# Nanobody variants against a MarR family regulator

The target is a MarR family transcriptional regulator from Phascolarctobacterium.

Target sequence: MTKLHNDLLRDIGTLARTIHYLHDLHFKELALQRGQFIFLTRICENTGINQNDLSLLLKVDKSTTAKAVQKLTAAGYINRQRSSEDQRHWQLFPTEKALLLYDQIITEENTSLQLCLQNFTASERKELNRLFKKMCANLETHWQKTKGQKQRIEVQ

Starting nanobody, numbered sequentially along the chain: QVQLVESGGALVQPGGSLRLSCAASGFTEPIVIYRWYRQAPGKEREWVAGILSAGGSTSYEDSVKGRFTISRDDARNTVYLQMNSLKPEDTAVYYCAAIARRPGNPNRFYQYWGQGTQVTVSS

The predicted pose of the binder on its target:
Amino acid sequence: MTKLHNDLLRDIGTLARTIHYLHDLHFKELALQRGQFIFLTRICENTGINQNDLSLLLKVDKSTTAKAVQKLTAAGYINRQRSSEDQRHWQLFPTEKALLLYDQIITEENTSLQLCLQNFTASERKELNRLFKKMCANLETHWQKTKGQKQRIEVQ
Amino acid sequence: QVQLVESGGALVQPGGSLRLSCAASGFTEPIVIYRWYRQAPGKEREWVAGILSAGGSTSYEDSVKGRFTISRDDARNTVYLQMNSLKPEDTAVYYCAAIARRPGNPNRFYQYWGQGTQVTVSS
């Protein structure tokens, strides 16, 4: 049988699922569905972002993004506005309700981070963050190439 | 011209209480959210509590729930933080923040900061 070179990507997956489980327990009483937090936080951080750019930022398809935005709008977290310069684009804005919830979500995310980094030195924290960003940058390059190849799909 | 002034920070014993105040002045747009943050020595500034002006909905960081209460006086544009059952880990500079809409841009918000007030909890 082929041998896996190391467990790094499996450990990343385990950390992500663990953190999601803890956050789901903490926010069980909210009206938001599990997958909507990432859309809410990114809209709060990128006020006025259009839906297509939000889809690209999160690496989530346009249909899924549109459904999430619709649910957040209906729940009173997001307002949509057409651009005054380009009426064909919807810009996404957080409401006051979203801004209040944002603080709770980010605070819990920071709590999870501190749990993960117990007994790390300041140097280890800085290096970990640097190396993780390097991994993300490598995948971004591949993602852009794959997206470009998909646009040039040839019929056989 | 926009100003947020915190007051009420003091040295208190563990288990004690303090009431922080933050007076807002000079705002041309209505304040829509007040927030309290705190920053302990060597730590990042962290969110503590928030209150919406409309409807008065509040939210709190878990470690202060049940001990701290955020409130506001609409007539005076003042927000308060009542802090009870104080612990040494509550020692920090406490900052008031206010969010208002940007003039001419009704879907965008700006957060304004006070200068901070020192709270020290020590036996």
């Amino acid at each position: 049988m082929t041998k896996l070179h190391n467990d790094l990507l499996r450990d990343i997956g385990t950390l992500a699922r663990t953190i999601h489980y803890l956050h789901d327990l903490h926010f069980k009483e909210l009206a938001l569905q599990r997958g909507q937090f990432i859309f809410l936080t990114r809209i709060c951080e990128n006020t006025g972002i259009n839906q297509n750019d939000l889809s690209l930022l999160l690496k989530v398809d346009k249909s899924t993004t549109a459904k999430a935005v619709q649910k957040l709008t209906a729940a009173g977290y997001i307002n949509r506005q057409r651009s005054s310069e380009d009426q064909r684009h919807w810009q996404l804005f957080p409401t006051e309700k979203a801004l209040l919830l944002y603080d709770q979500i980010i605070t819990e995310e920071n709590t999870s981070l501190q749990l993960c980094l117990q007994n790390f030195t300041a140097s280890e924290r800085k290096e970990l963050n640097r190396l993780f960003k390097k991994m993300c940058a490598n995948l971004e390059t591949h993602w852009q190439k794959t997206k470009g190849q998909k646009q040039r799909i040839e019929v056989q | 011209q926009v100003q947020l002034v915190e007051s009420g920070g003091a040295l208190v014993q563990p288990g004690g209480s303090l009431r922080l105040s933050c007076a807002a002045s000079g705002f041309t747009e209505p304040i829509v959210i007040y927030r309290w943050y705190r920053q302990a020595p060597g730590k990042e500034r962290e969110w503590v509590a928030g209150i919406l002006s409309a409807g008065g909905s509040t939210s709190y960081e878990d470690s202060v729930k049940g001990r701290f209460t955020i409130s506001r006086d609409d007539a005076r544009n003042t927000v308060y933080l009542q802090m009870n059952s104080l612990k040494p880990e509550d020692t920090a500079v406490y900052y008031c923040a206010a969010i208002a809409r940007r003039p001419g841009n009704p879907n965008r918000f700006y957060q304004y900061w006070g200068q901070g007030t020192q709270v020290t909890v020590s036996s």

All structures and changes in binding described here are computed predictions, and none has been measured.

## F109Y

Q: The binder's Phe109, in CDR3, rests against the target's Glu96 and Leu99. What happens when tyrosine adds a hydroxyl to its ring?

A: The substitution is predicted to be very damaging. No reliable binding arrangement emerges, perhaps because the hydroxyl finds neither room nor a hydrogen-bond partner.

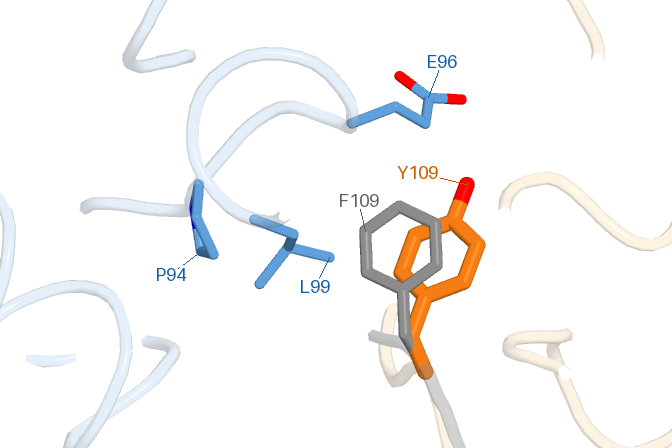
F109Y overlaid on the parent's pose, with the old side chain gray, the new one orange, and target residues Pro94, Glu96 and Leu99 blue. The close-ups each come from a single predicted structure, whose polar contacts are dashed; the text goes by what most predictions agree on, which may be fewer bonds.

## F109G

Q: Suppose glycine removes that ring from beside the target's Glu96 and Leu99 altogether. How does the variant fare?

A: It underperforms badly in silico and cannot be placed on the target with confidence. Together with the tyrosine result, this suggests a site that needs nonpolar bulk.

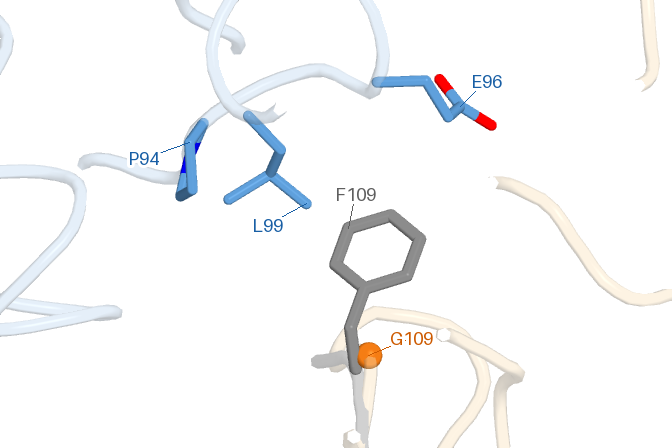
F109G overlaid on the parent's pose, near target Pro94, Glu96 and Leu99.

## V32R

Q: The binder's Val32, in CDR1, touches the target's negatively charged Glu96. What does a positive arginine do here?

A: It is strongly disfavored by the calculation, and no trustworthy complex results. The binder's Arg101 already pairs with that glutamate, so another long cation may bring crowding and repulsion.

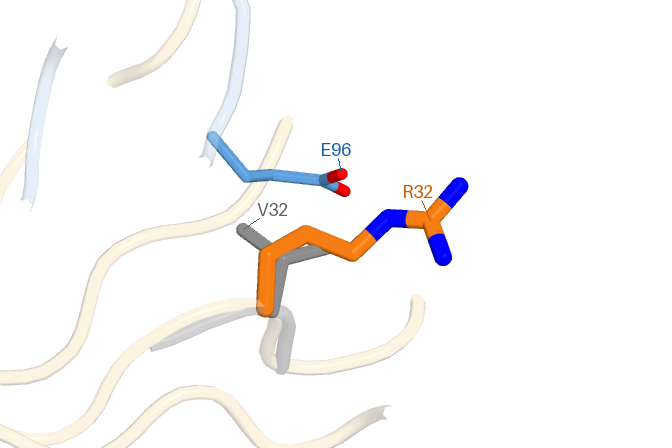
V32R beside target Glu96.

## G50V

Q: The binder's Gly50, in CDR2, only grazes the target's Leu100. What follows from giving it valine's branched, nonpolar side chain?

A: The change is predicted to be very harmful, leaving the binding mode uncertain. Glycine's lack of a side chain may be what lets the target helix approach.

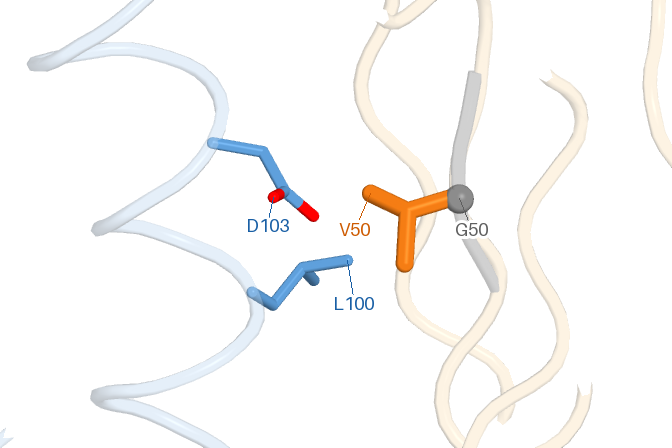
G50V overlaid on the parent's pose, near target Leu100 and Asp103.

## R35N

Q: The binder's Arg35, in CDR1, lies against the target's Asp103 in a salt bridge and hydrogen-bonds to the target backbone at Leu99. How does asparagine compare?

A: It underperforms by a wide margin in silico, with no dependable placement. Asparagine is neutral, so it cannot form the salt bridge, and it is probably too short to reach the backbone.

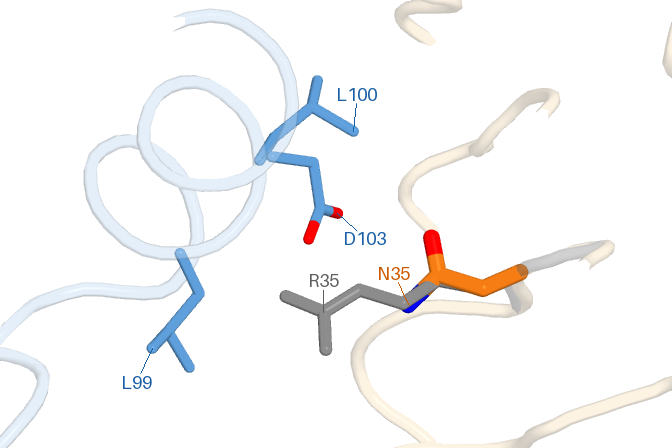
R35N overlaid on the parent's pose, near target Leu99, Leu100 and Asp103.

## S57I

Q: The binder's Ser57, in CDR2, makes only glancing contact with the target's Leu100. What is the effect of a larger, hydrophobic isoleucine?

A: It is predicted to be harmful. The modelled complex is too uncertain for its contacts to explain why.

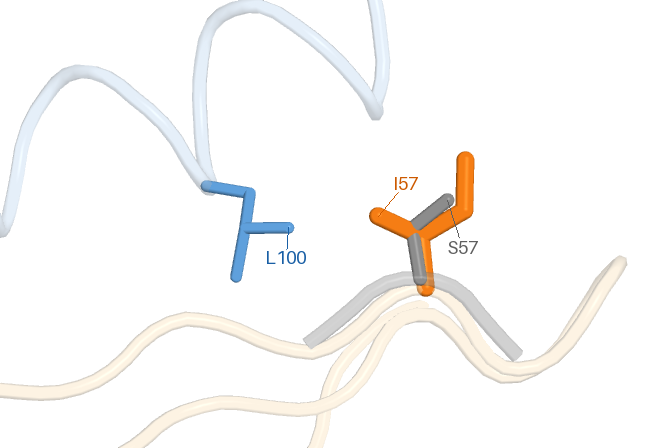
S57I beside target Leu100.

## S59N/N107S/R108S

Q: In CDR2, the binder's Ser59 meets target Leu100 and Gln104. In CDR3, its Asn107 hydrogen-bonds to target Gln81 and touches Phe93, while its Arg108 lies against target Thr47 and bonds to that residue's backbone. What if they become asparagine, serine and serine?

A: The combination is disfavored by the calculation and yields no convincing arrangement. The shorter CDR3 side chains may lose their reach, but no single substitution can be blamed. The starting design is still the parent sequence.

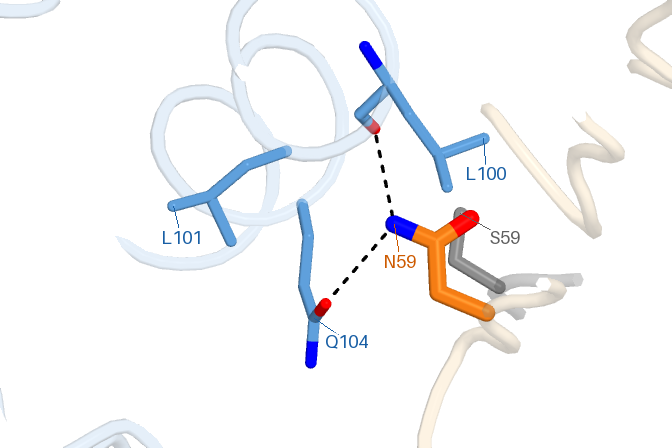
S59N near target Leu100, Leu101 and Gln104.

## R108Y

Q: Now only the binder's Arg108 changes. What comes of trading this residue, with its backbone hydrogen bond to the target's Thr47, for tyrosine?

A: The substitution is predicted to be highly advantageous, and the variant becomes the parent sequence. Tyr108 gives up the hydrogen bond but stays against target Thr47 and also reaches target Phe93. A broad, rigid ring probably covers this patch better than a flexible, charged chain.

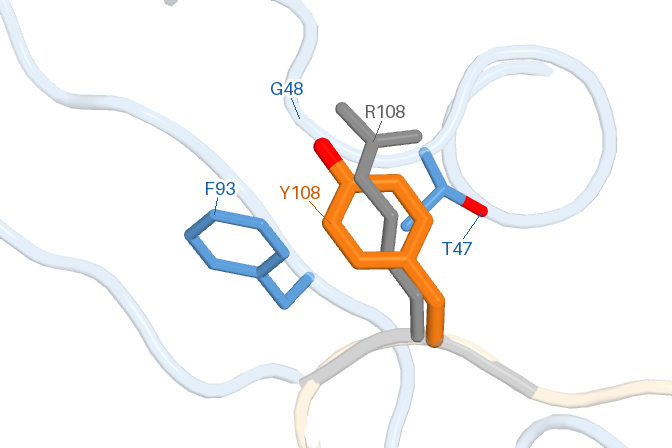
R108Y near target Thr47, Gly48 and Phe93.

## L52M/N107Y/Y108G

Q: The binder's Leu52, in CDR2, contacts target Glu96 and Leu100. Its Asn107 and Tyr108 both touch target Phe93, and Tyr108 also meets target Thr47. What if methionine replaces the leucine and the tyrosine moves back a position, leaving glycine behind?

A: This variant greatly underperforms its parent in silico. Met52 keeps the same partners and Tyr107 lies against target Asn79, Gln81 and Phe93, but Gly108 makes no lasting contact. Elsewhere, binder Ile33 gains target Leu100, while binder Phe109 loses target Glu96. Losing the ring at 108 is a plausible cause, though it is not isolated here.

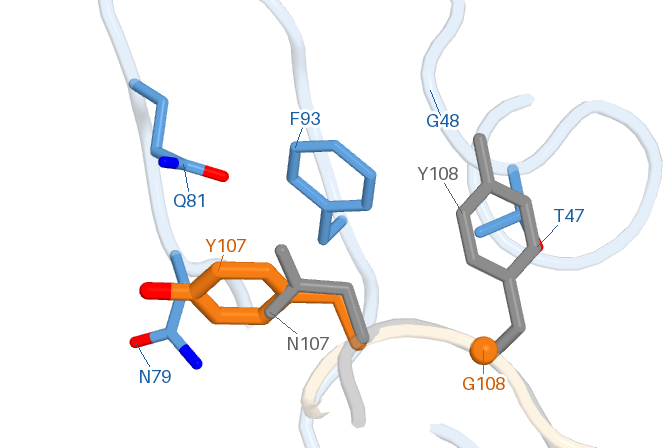
N107Y/Y108G near target Thr47, Asn79, Gln81 and Phe93.

## V32P/G50W/R101H

Q: The binder's Val32 touches target Glu96, its CDR3 residue Arg101 forms a salt bridge with that glutamate, and its Gly50 brushes target Leu100. How do proline at 32, tryptophan at 50 and histidine at 101 fare?

A: Together they are predicted to be severely damaging, and the binder finds no well-defined position. Proline could distort CDR1, tryptophan could crowd the helix, and mostly neutral histidine is unlikely to keep the salt bridge. Their effects cannot be separated.

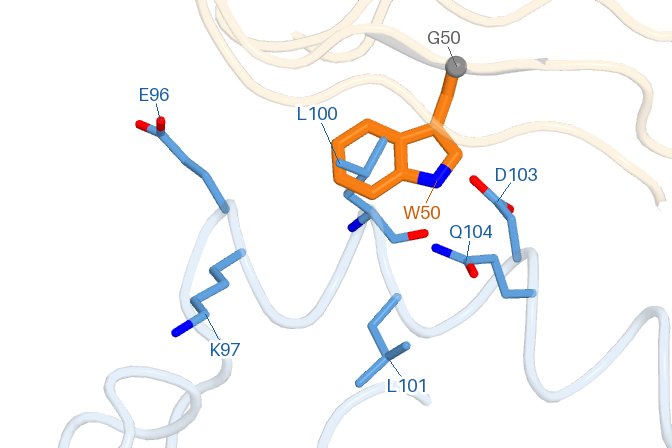
G50W overlaid on the parent's pose, near target Glu96, Leu100, Asp103 and Gln104.

## R35N

Q: The binder's Arg35 still holds the target's Asp103 and Leu99 backbone. How does asparagine fare now that the parent sequence carries Tyr108?

A: Again it is heavily disfavored by the calculation, with no credible complex. The added CDR3 packing apparently cannot make up for this arginine's charge and reach.

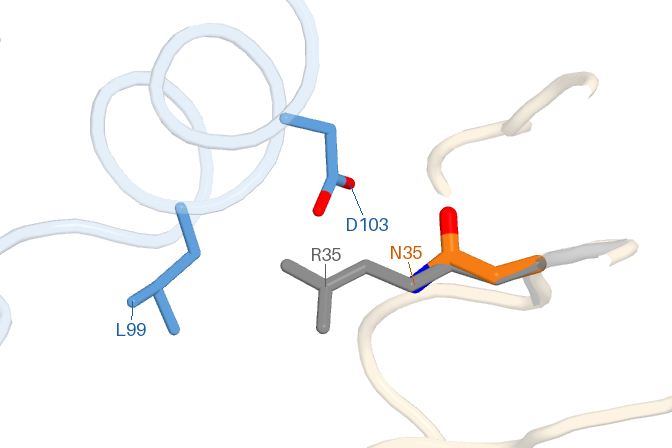
R35N overlaid on the parent's pose, near target Leu99 and Asp103.

## I33Y/R101K/F109R

Q: The binder's Ile33, in CDR1, rests on target Leu99, its Arg101 pairs with target Glu96, and its Phe109 touches both target residues. What happens with tyrosine, lysine and arginine in their places?

A: The set is predicted to be harmful. The nanobody sits differently: Tyr33 meets target Thr47 and Phe93, Lys101 has no stable partner, and Arg109 lies against target Glu45, hydrogen-bonding to its backbone. The new contacts seem not to repay those lost on the helix.

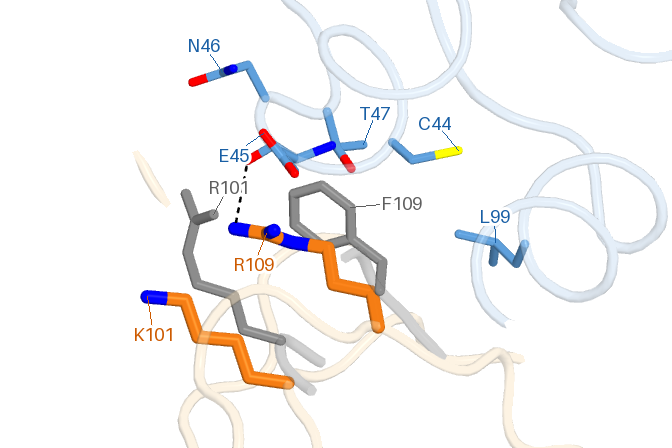
R101K/F109R, with the parent overlaid on the variant's pose, near target Glu45, Thr47 and Leu99.

## N107L

Q: The binder's Asn107 sits against the target's aromatic Phe93. What does leucine, similar in size but nonpolar, do there?

A: It underperforms sharply in silico, and its placement is unreliable. Asparagine may help shape CDR3, or it may matter for the hydrogen bond to target Gln81 seen in the starting design, although the current parent does not show that bond.

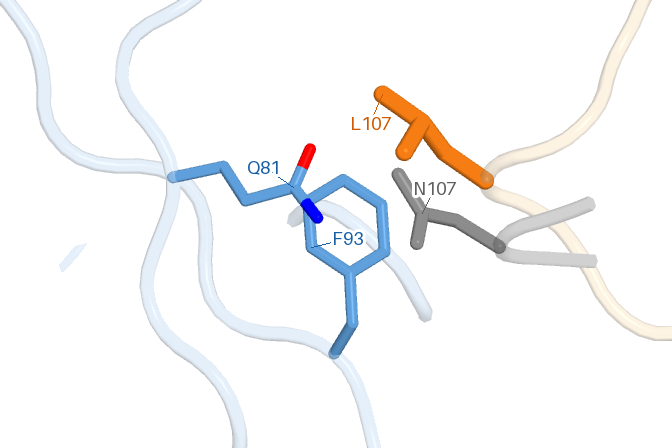
N107L near target Gln81 and Phe93.

## I33L

Q: The binder's Ile33 contacts the target's Leu99. Leucine has the same atoms, with the branch one carbon farther out. Does that matter?

A: The substitution is predicted to be helpful and joins the parent sequence. Leu33 still touches target Leu99, and binder Ser59 gains a hydrogen bond to target Gln104. The altered shape may let the nanobody settle more snugly along the helix.

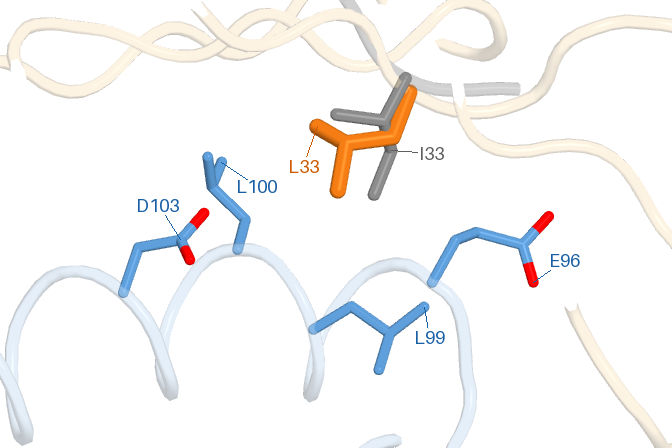
I33L near target Glu96, Leu99, Leu100 and Asp103.

## G55D/S57T/I99V

Q: In CDR2, the binder's Gly55 has no consistent target contact and its Ser57 skims target Leu100. In CDR3, its Ile99 scarcely reaches target Leu99. What do aspartate, threonine and valine do at these positions?

A: The variant is favored by the calculation, and all three substitutions are kept. Asp55 still lacks a partner, while Thr57 and Val99 retain the same faint contacts. The contacts do not explain the gain, and no one substitution can take the credit.

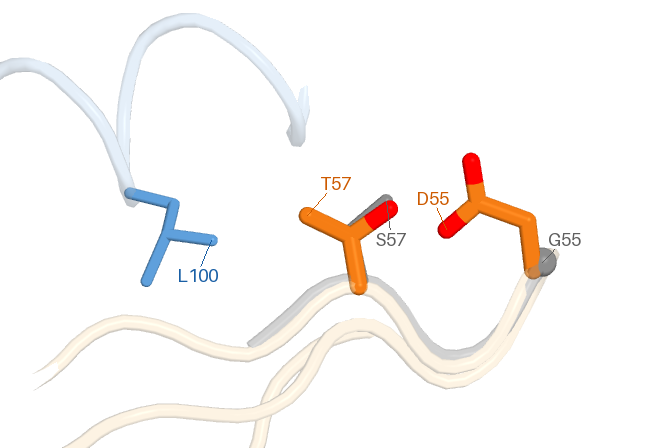
G55D/S57T with target Leu100.

## What this target wants from a binder

The highest-ranked design carries I33L/G55D/S57T/I99V/R108Y. It far outperforms the start in silico, and its interface is modelled with confidence.

Final sequence: QVQLVESGGALVQPGGSLRLSCAASGFTEPIVLYRWYRQAPGKEREWVAGILSADGTTSYEDSVKGRFTISRDDARNTVYLQMNSLKPEDTAVYYCAAVARRPGNPNYFYQYWGQGTQVTVSS

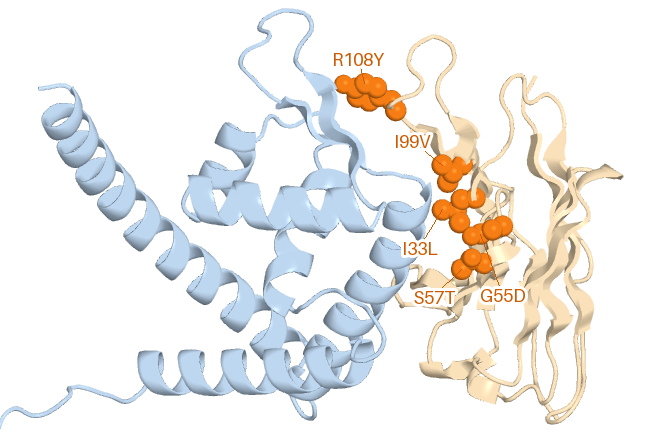
The final complex, with the target pale blue, the binder pale orange and the side chains that differ from the start as orange spheres.

The predictions favor a binder that lays nonpolar side chains along the target helix beginning at Glu96. Binder Leu33 and Phe109 cover target Leu99, binder Leu52 meets target Leu100, and binder Val32 rests on target Glu96. Leucine is preferred to isoleucine at 33, and phenylalanine to tyrosine or glycine at 109.

Long, positive side chains suit the helix's acids: binder Arg35 pairs with target Asp103, and binder Arg101 with target Glu96, though only Arg35 is tested alone. Hydrogen bonds join binder Ser59 to target Gln104, and the unvaried framework residues Trp47 and Asp62 to target Asp103 and His26, respectively.

Beside the helix, the calculations favor an aromatic ring at binder position 108, over target Thr47 and Phe93, and a polar asparagine at 107, which bonds to target Gln81 in the final model.

On the binder, the predictions argue against shortening Arg35, adding bulk at Gly50, or placing arginine at 32, isoleucine at 57 or leucine at 107. A nearby opposite charge or hydrophobic residue on the target is not enough, by itself, to make a substitution favorable.